Q: A glutamate on the helical face of this target, a PH domain-containing protein from Kaistia, draws side chains from every CDR of a nanobody. These are the sequences.

Target: MDVLELLGALHNALQAGASVDDTESWMQAFGAIRREIEADPKSDKYDIETLDVLAGKLATLIAELEAGRPEPDFKPARTWVAALGAAVHRRRS

Starting nanobody: QVQLQESGGGLVQAGGSLRLSCAASAALSNFFSIGWYRQAPGKERAAAAAAYLGLLNYAADSVKGRFTISRDNAKNTVYLQMNSLKPEDTAVYYCAARLRGSGGYFYWGQGTQVTVSS

Here is the predicted structure of the unmutated complex.
């Protein structure tokens, strides 16, 4: 599975209107993305640090959804998915 | 049906520590999430800390660095280590869990009181 395709799919899924029911698919995608990046010998320190920041933002979003917050903030997680996608794309070009 | 039973609550002076336990009636691998929520008098119940499938851990900003979630899979138990306690941490603490594959379905414990005196 191509990691850029996984990142694109996760980015699209992290939108207003998503619910707690969607969170398991997000975690499956994040787990696959982490596995691919950690297994890739071209991954660097920035990639790993960005994964860790994304993990924190994703956990916060999931917790907001679980708590029933009426307007969860998707922007931090979306931003860091995009940042990781850009980093992966630059390494390949 | 999943049962969750909390223990370890009590009265403690500010600056002190407590460890809460949540014993589950099922293996922890069955849960998408398991963690602690707290409700102070006059406030809405809010998440304090949670673990997600062993991949992510969450702690609310107000408790980061002071509260740590951990687990013992052999005992089907999740812990909340609470350090540097403040009077603002006074609340009923509930263990709550979502089963994998059940969507947003939550199981709740009955709660344990934590009181932090100044």
């Amino acid at each position: 599975m191509d990691v850029l395709e996984l990142l694109g799919a996760l980015h699209n899924a992290l939108q207003a209107g998503a619910s707690v029911d969607d969170t398991e698919s997000w975690m499956q995608a994040f787990g696959a993305i982490r596995r691919e990046i950690e297994a890739d010998p071209k991954s660097d320190k920035y990639d790993i640090e960005t994964l860790d920041v994304l993990a924190g933002k994703l956990a916060t979003l999931i917790a907001e959804l679980e708590a029933g917050r009426p307007e969860p903030d998707f922007k931090p997680a979306r931003t860091w998915v995009a940042a990781l996608g850009a980093a992966v794309h630059r390494r390949r070009s | 049906q999943v049962q969750l039973q909390e223990s370890g609550g009590g009265l403690v002076q500010a600056g002190g520590s407590l460890r809460l336990s949540c014993a589950a009636s099922a293996a922890l691998s069955n849960f998408f999430s398991i963690g602690w929520y707290r409700q102070a008098p006059g406030k809405e119940r809010a998440a304090a800390a949670a673990a997600y499938l062993g991949l992510l851990n969450y702690a609310a900003d107000s408790v980061k660095g002071r509260f740590t979630i951990s687990r013992d899979n052999a005992k089907n138990t999740v812990y909340l280590q609470m350090n540097s306690l403040k009077p603002e941490d006074t609340a009923v603490y509930y263990c709550a869990a979502r089963l994998r594959g059940s969507g947003g379905y939550f199981y709740w414990g009955q709660g344990t009181q934590v009181t932090v005196s100044s």

What surrounds that glutamate?

A: The target's Glu66 lies beside a hydrophobic stretch that includes Met27, Phe30, Ala59 and Ile62. Binding is judged here from computed structures, so neither contacts nor outcomes are measurements. Numbering is sequential along each chain, not an antibody scheme. Every swap is in the nanobody, and the parent is the best design so far.

Q: What comes of phenylalanine in place of Leu55 and tyrosine in place of Arg100?

A: Predicted affinity decreases sharply. Leu55, in CDR2, rested on the target's Met27, while Arg100, in CDR3, grazed its Glu24. No reliable pose emerges, and either ring could be responsible.

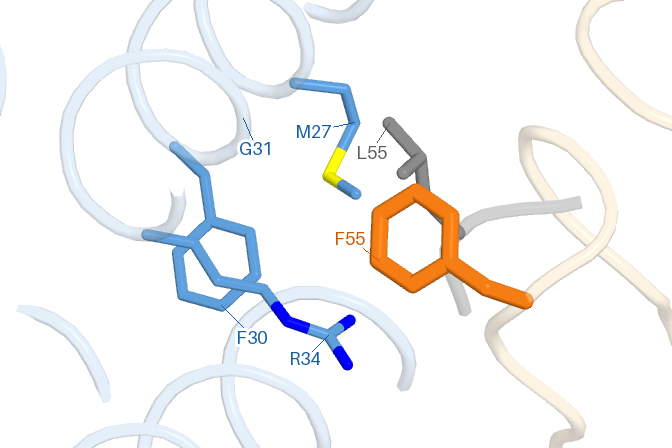
Phenylalanine in place of Leu55 near the target's Met27 and Phe30, with the old side chain gray, the new orange and target residues blue. These views use one predicted model apiece and draw its polar contacts as dashes; the text goes by what most predictions agree on, which may be fewer bonds.

Q: And tyrosine in place of Arg98?

A: It ranks far worse. This CDR3 arginine formed a salt bridge with the target's Glu66 and hydrogen bonds to its Thr23 and Val20 backbone. Neutral tyrosine cannot pair charges, which may explain why docking becomes uncertain.

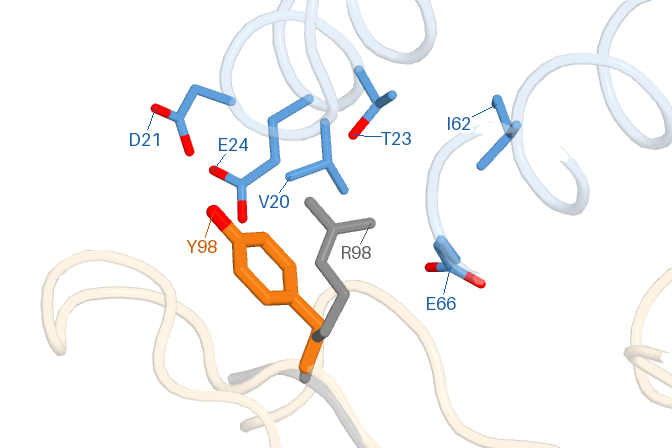
Tyrosine in place of Arg98, overlaid on the parent's pose near the target's Val20, Thr23 and Glu66.

Q: Aspartate in place of Ser33, with arginine in place of Gly101?

A: Predicted affinity decreases steeply. Ser33, in CDR1, hydrogen-bonded to the target's Glu66, and the Gly101 backbone to its Glu24. Aspartate might repel Glu66, but the pose is unresolved and the swaps are not separated.

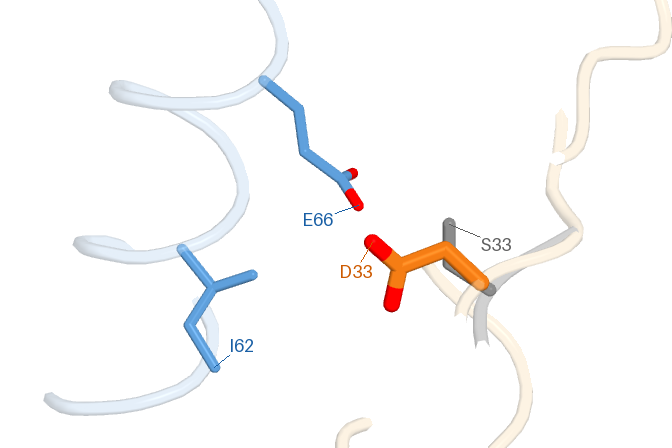
Aspartate in place of Ser33, overlaid on the parent's pose near the target's Ile62 and Glu66.

Q: How about leucine in place of Tyr52 and lysine in place of Leu55?

A: The pair ranks much worse. Tyr52, in CDR2, lay against the target's Ile62 and hydrogen-bonded to its Glu66. Leucine lacks that hydroxyl, and lysine brings charge toward the target's nonpolar Met27. Either might explain the unsettled pose.

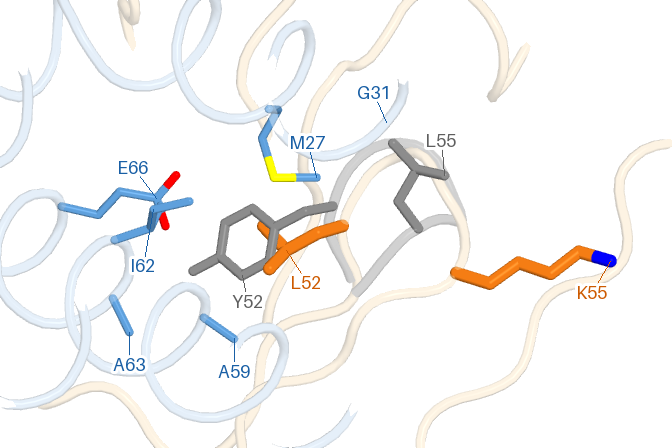
Leucine in place of Tyr52 and lysine in place of Leu55, overlaid on the parent's pose near the target's Met27, Ile62 and Glu66.

Q: Lysine in place of Tyr52, plus tryptophan in place of Arg98?

A: There is a large decrease in predicted affinity. Both original residues bonded to the target's Glu66. Lysine could in principle supply the lost positive charge, yet no dependable complex appears.

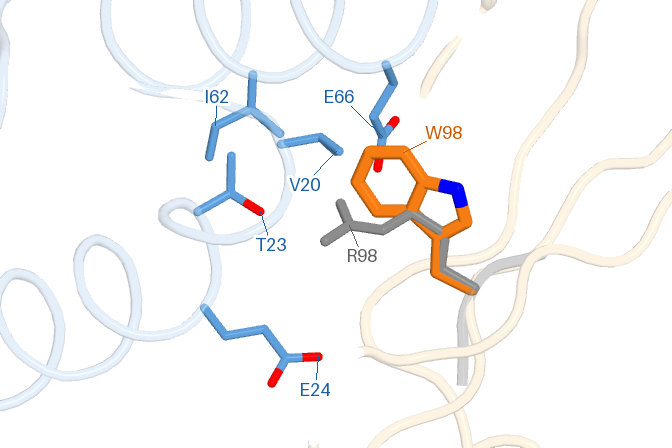
Tryptophan in place of Arg98, overlaid on the parent's pose near the target's Thr23 and Glu66.

Q: What does glutamine in place of Arg100 do?

A: Predicted affinity increases, and this becomes the parent. Both side chains only brush the target's Glu24, so the contacts leave the gain unexplained.

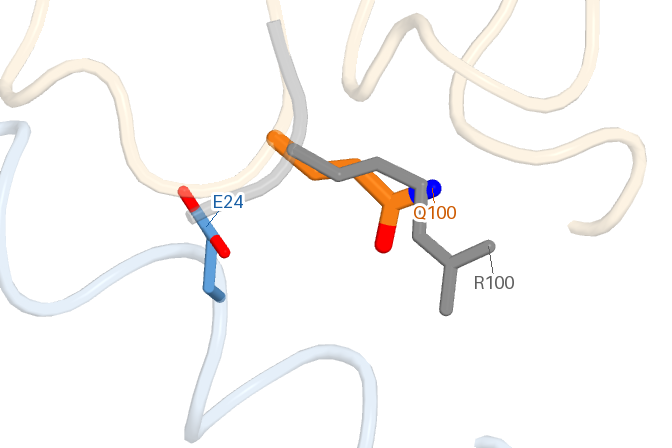
Glutamine in place of Arg100 beside the target's Glu24.

Q: Serine in place of Tyr52?

A: That ranks far worse. In this parent, Tyr52 covers the target's Met27, Ala59 and Ile62 and hydrogen-bonds to its Glu66 and Ala63 backbone. Serine yields no convincing pose, suggesting that a hydroxyl needs the ring's reach and bulk.

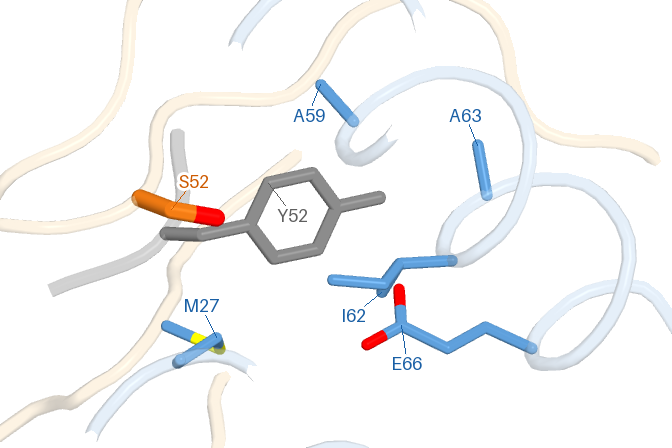
Serine in place of Tyr52 near the target's Met27, Ile62 and Glu66.

Q: Arginine in place of Tyr58, together with arginine in place of Ser102?

A: Predicted affinity decreases greatly. Tyr58, in CDR2, lay across the target's Ala59, Thr60 and Ala63; Ser102, in CDR3, hardly reached its Glu24. The arrangement is now uncertain. Losing the ring's flat packing is a plausible cause, though not isolated.

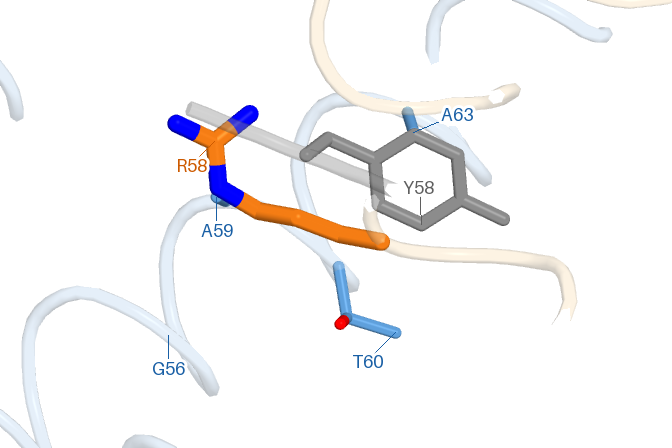
Arginine in place of Tyr58, overlaid on the parent's pose near the target's Ala59, Thr60 and Ala63.

Q: What about tyrosine in place of Arg98 on the current parent?

A: Again it ranks far worse. Arginine still bridged to the target's Glu66 and bonded to its Thr23, and tyrosine again gives no trustworthy pose.

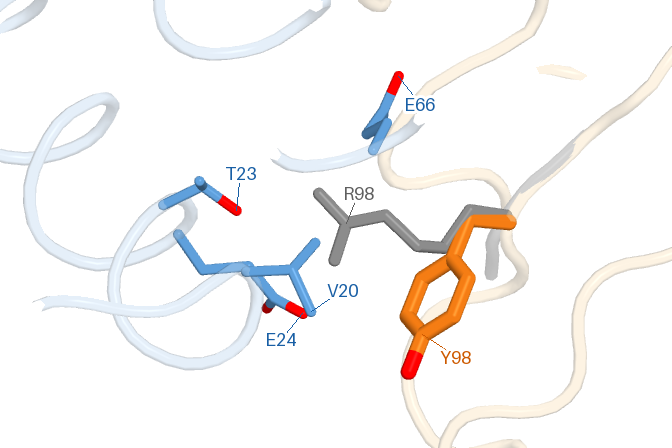
Tyrosine in place of Arg98, overlaid on the parent's pose near the target's Thr23 and Glu66.

Q: Histidine in place of Gln100?

A: Predicted affinity decreases sharply. Glutamine scarcely met the target's Glu24, so lost contacts cannot account for the complex becoming unreliable.

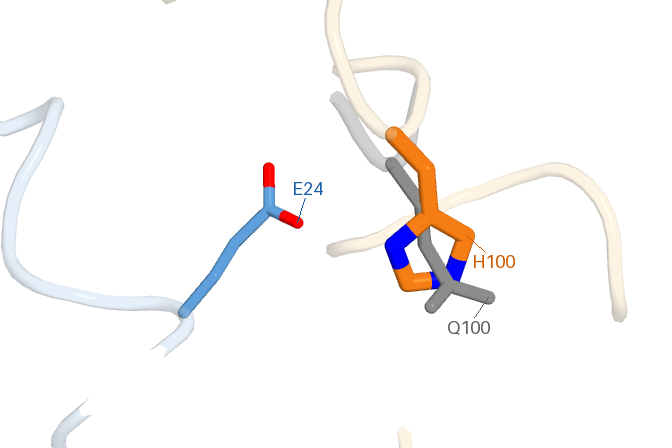
Histidine in place of Gln100, overlaid on the parent's pose near the target's Glu24.

Q: And a round with tyrosine in place of Phe106?

A: The design ranks much worse. Phe106, in CDR3, pressed against the target's Glu66. There may be no room for an added hydroxyl, but the pose is too uncertain to tell.

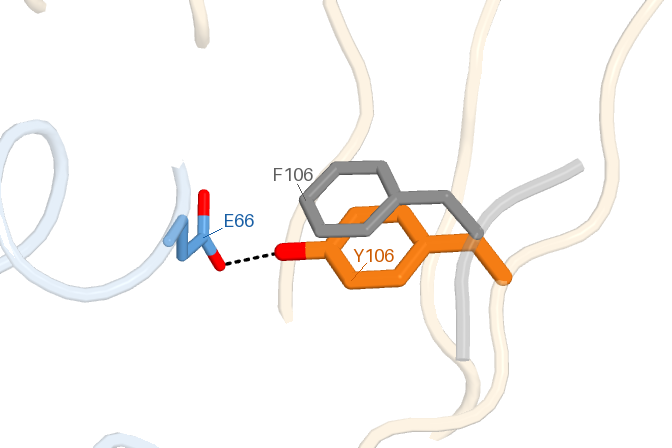
Tyrosine in place of Phe106 beside the target's Glu66.

Q: Leucine in place of Phe32, with threonine in place of Leu56?

A: Predicted affinity increases greatly, and both swaps carry forward. In CDR1, Leu32 keeps the target's Glu24 and Met27 but gives up its Thr23 and Ile62. In CDR2, Thr56 trades broad hydrophobic packing for a hydrogen bond to the target's Gly56 backbone.

The nanobody's Leu55 takes over the target's Phe30 and Ala55, Tyr52 adds packing on the target's Ala63, and Leu53 eases off the target's Met27. Smaller side chains may let the loops settle better, though neither swap can be credited alone.

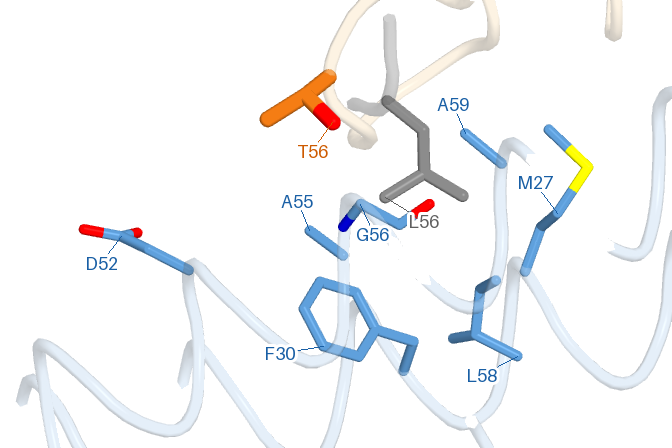
Threonine in place of Leu56 near the target's Phe30, Ala55 and Gly56.

Q: Histidine in place of Gly101?

A: It ranks about the same, so the parent stays. The backbone hydrogen bond to the target's Glu24 persists, and histidine adds a side-chain bond to it. Such a bond may gain little over bonding to water.

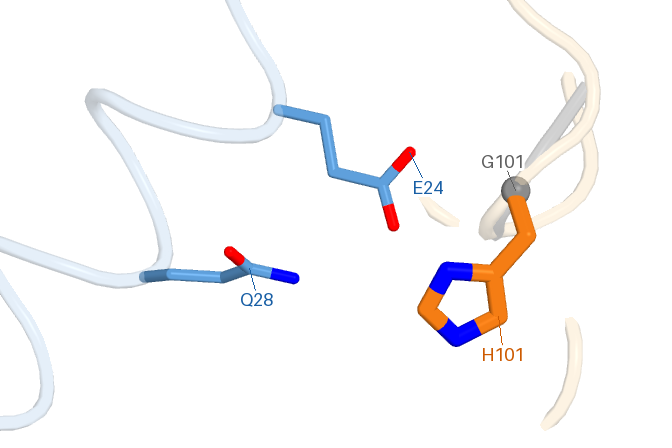
Histidine in place of Gly101 near the target's Glu24 and Gln28.

Q: Proline in place of Leu53 and arginine in place of Gln100?

A: This ranks better and becomes the parent. As before, position 53 just skims the target's Met27 and position 100 its Glu24. Thr56 exchanges its hydrogen bond for packing on the target's Ala55. Proline might stiffen CDR2, but its effect is not isolated, and the contacts offer no clear explanation.

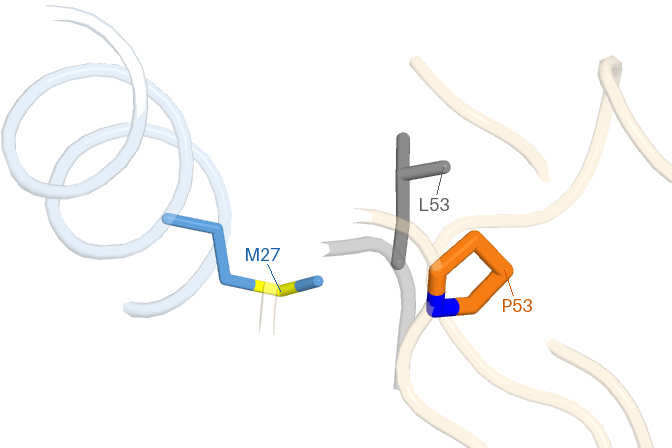
Proline in place of Leu53 beside the target's Met27.

Q: Histidine in place of Tyr52, along with tyrosine in place of Leu55?

A: Predicted affinity decreases steeply. Tyr52 linked the hydrophobic stretch to the target's Glu66, while Leu55 nestled among the target's Met27, Phe30, Ala55, Leu58 and Ala59. Histidine may be too short or tyrosine too bulky; no credible pose shows which.

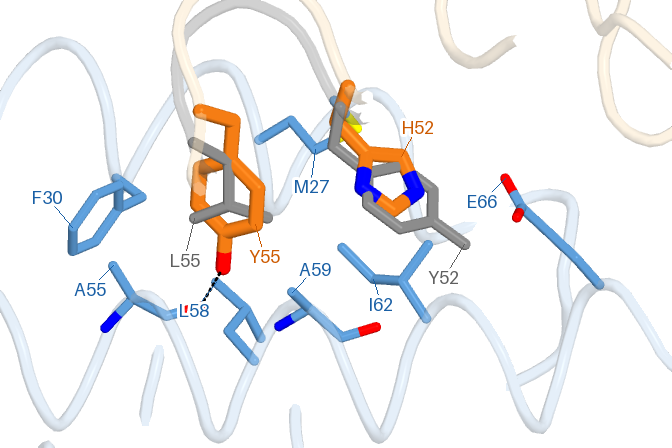
Tyrosine in place of Leu55 and histidine in place of Tyr52 near the target's Met27, Phe30 and Glu66.

Q: Alanine in place of Tyr52, and asparagine in place of Thr56?

A: They rank far worse. Ala52 retains only the target's Met27, losing the tyrosine's other packing and its hydrogen bonds. Asn56 keeps the target's Ala55 and adds its Gly56. The missing ring is the likelier cause, given the earlier serine result.

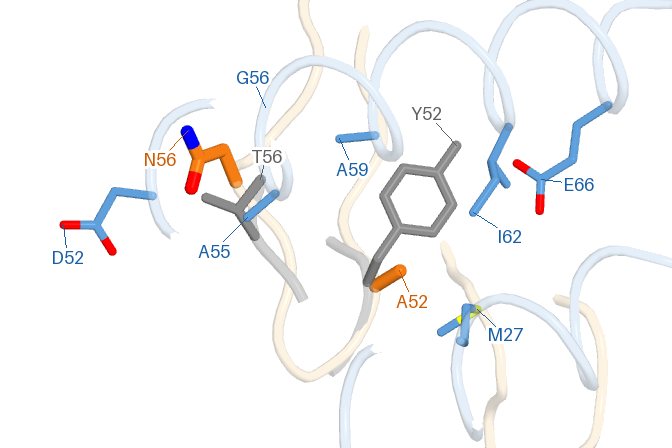
Alanine in place of Tyr52 and asparagine in place of Thr56 near the target's Met27, Ala55 and Glu66.

Q: Isoleucine in place of Leu32?

A: Predicted affinity is essentially unchanged, and leucine stays. Both isomers lean on the target's Glu24 and Met27, so branching seems to matter little.

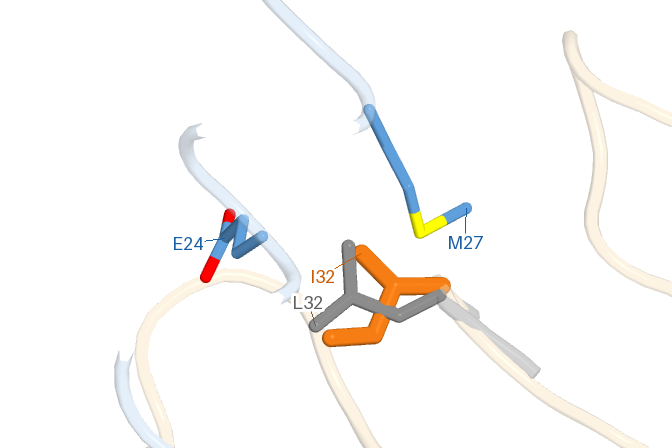
Isoleucine in place of Leu32 beside the target's Glu24 and Met27.

Q: Which design comes out best?

A: The one carrying Leu32, Pro53 and Thr56, with Arg100 restored. It ranks far better than the start, and its interface is confidently predicted.

Final nanobody: QVQLQESGGGLVQAGGSLRLSCAASAALSNFLSIGWYRQAPGKERAAAAAAYPGLTNYAADSVKGRFTISRDNAKNTVYLQMNSLKPEDTAVYYCAARLRGSGGYFYWGQGTQVTVSS

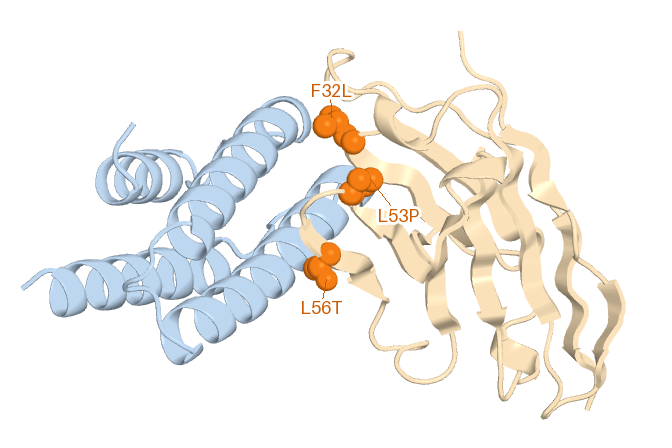
The final complex, target pale blue and nanobody pale orange, with side chains that differ from the start as orange spheres.

Q: What does this target want from a binder?

A: The predictions favor surrounding the target's Glu66 with a positively charged Arg98, hydrogen-bonding Ser33 and Tyr52, and a plain phenyl ring at 106. Along the hydrophobic stretch, they favor the nanobody's Tyr52 and Tyr58 rings, aliphatic Leu55, and leucine or isoleucine at 32 combined with compact Thr56. The backbones of its Gly54 and Leu55 bond to the target's Arg34, and those of Gly101 and Gly104 to the target's Glu24 and Asp21, respectively.

They disfavor replacing Tyr52, putting aromatics at 98, tyrosine at 106 or histidine at 100. Acid at 33, rings or charge at 55, and arginine at 58 also look unpromising, though that evidence comes only from paired swaps.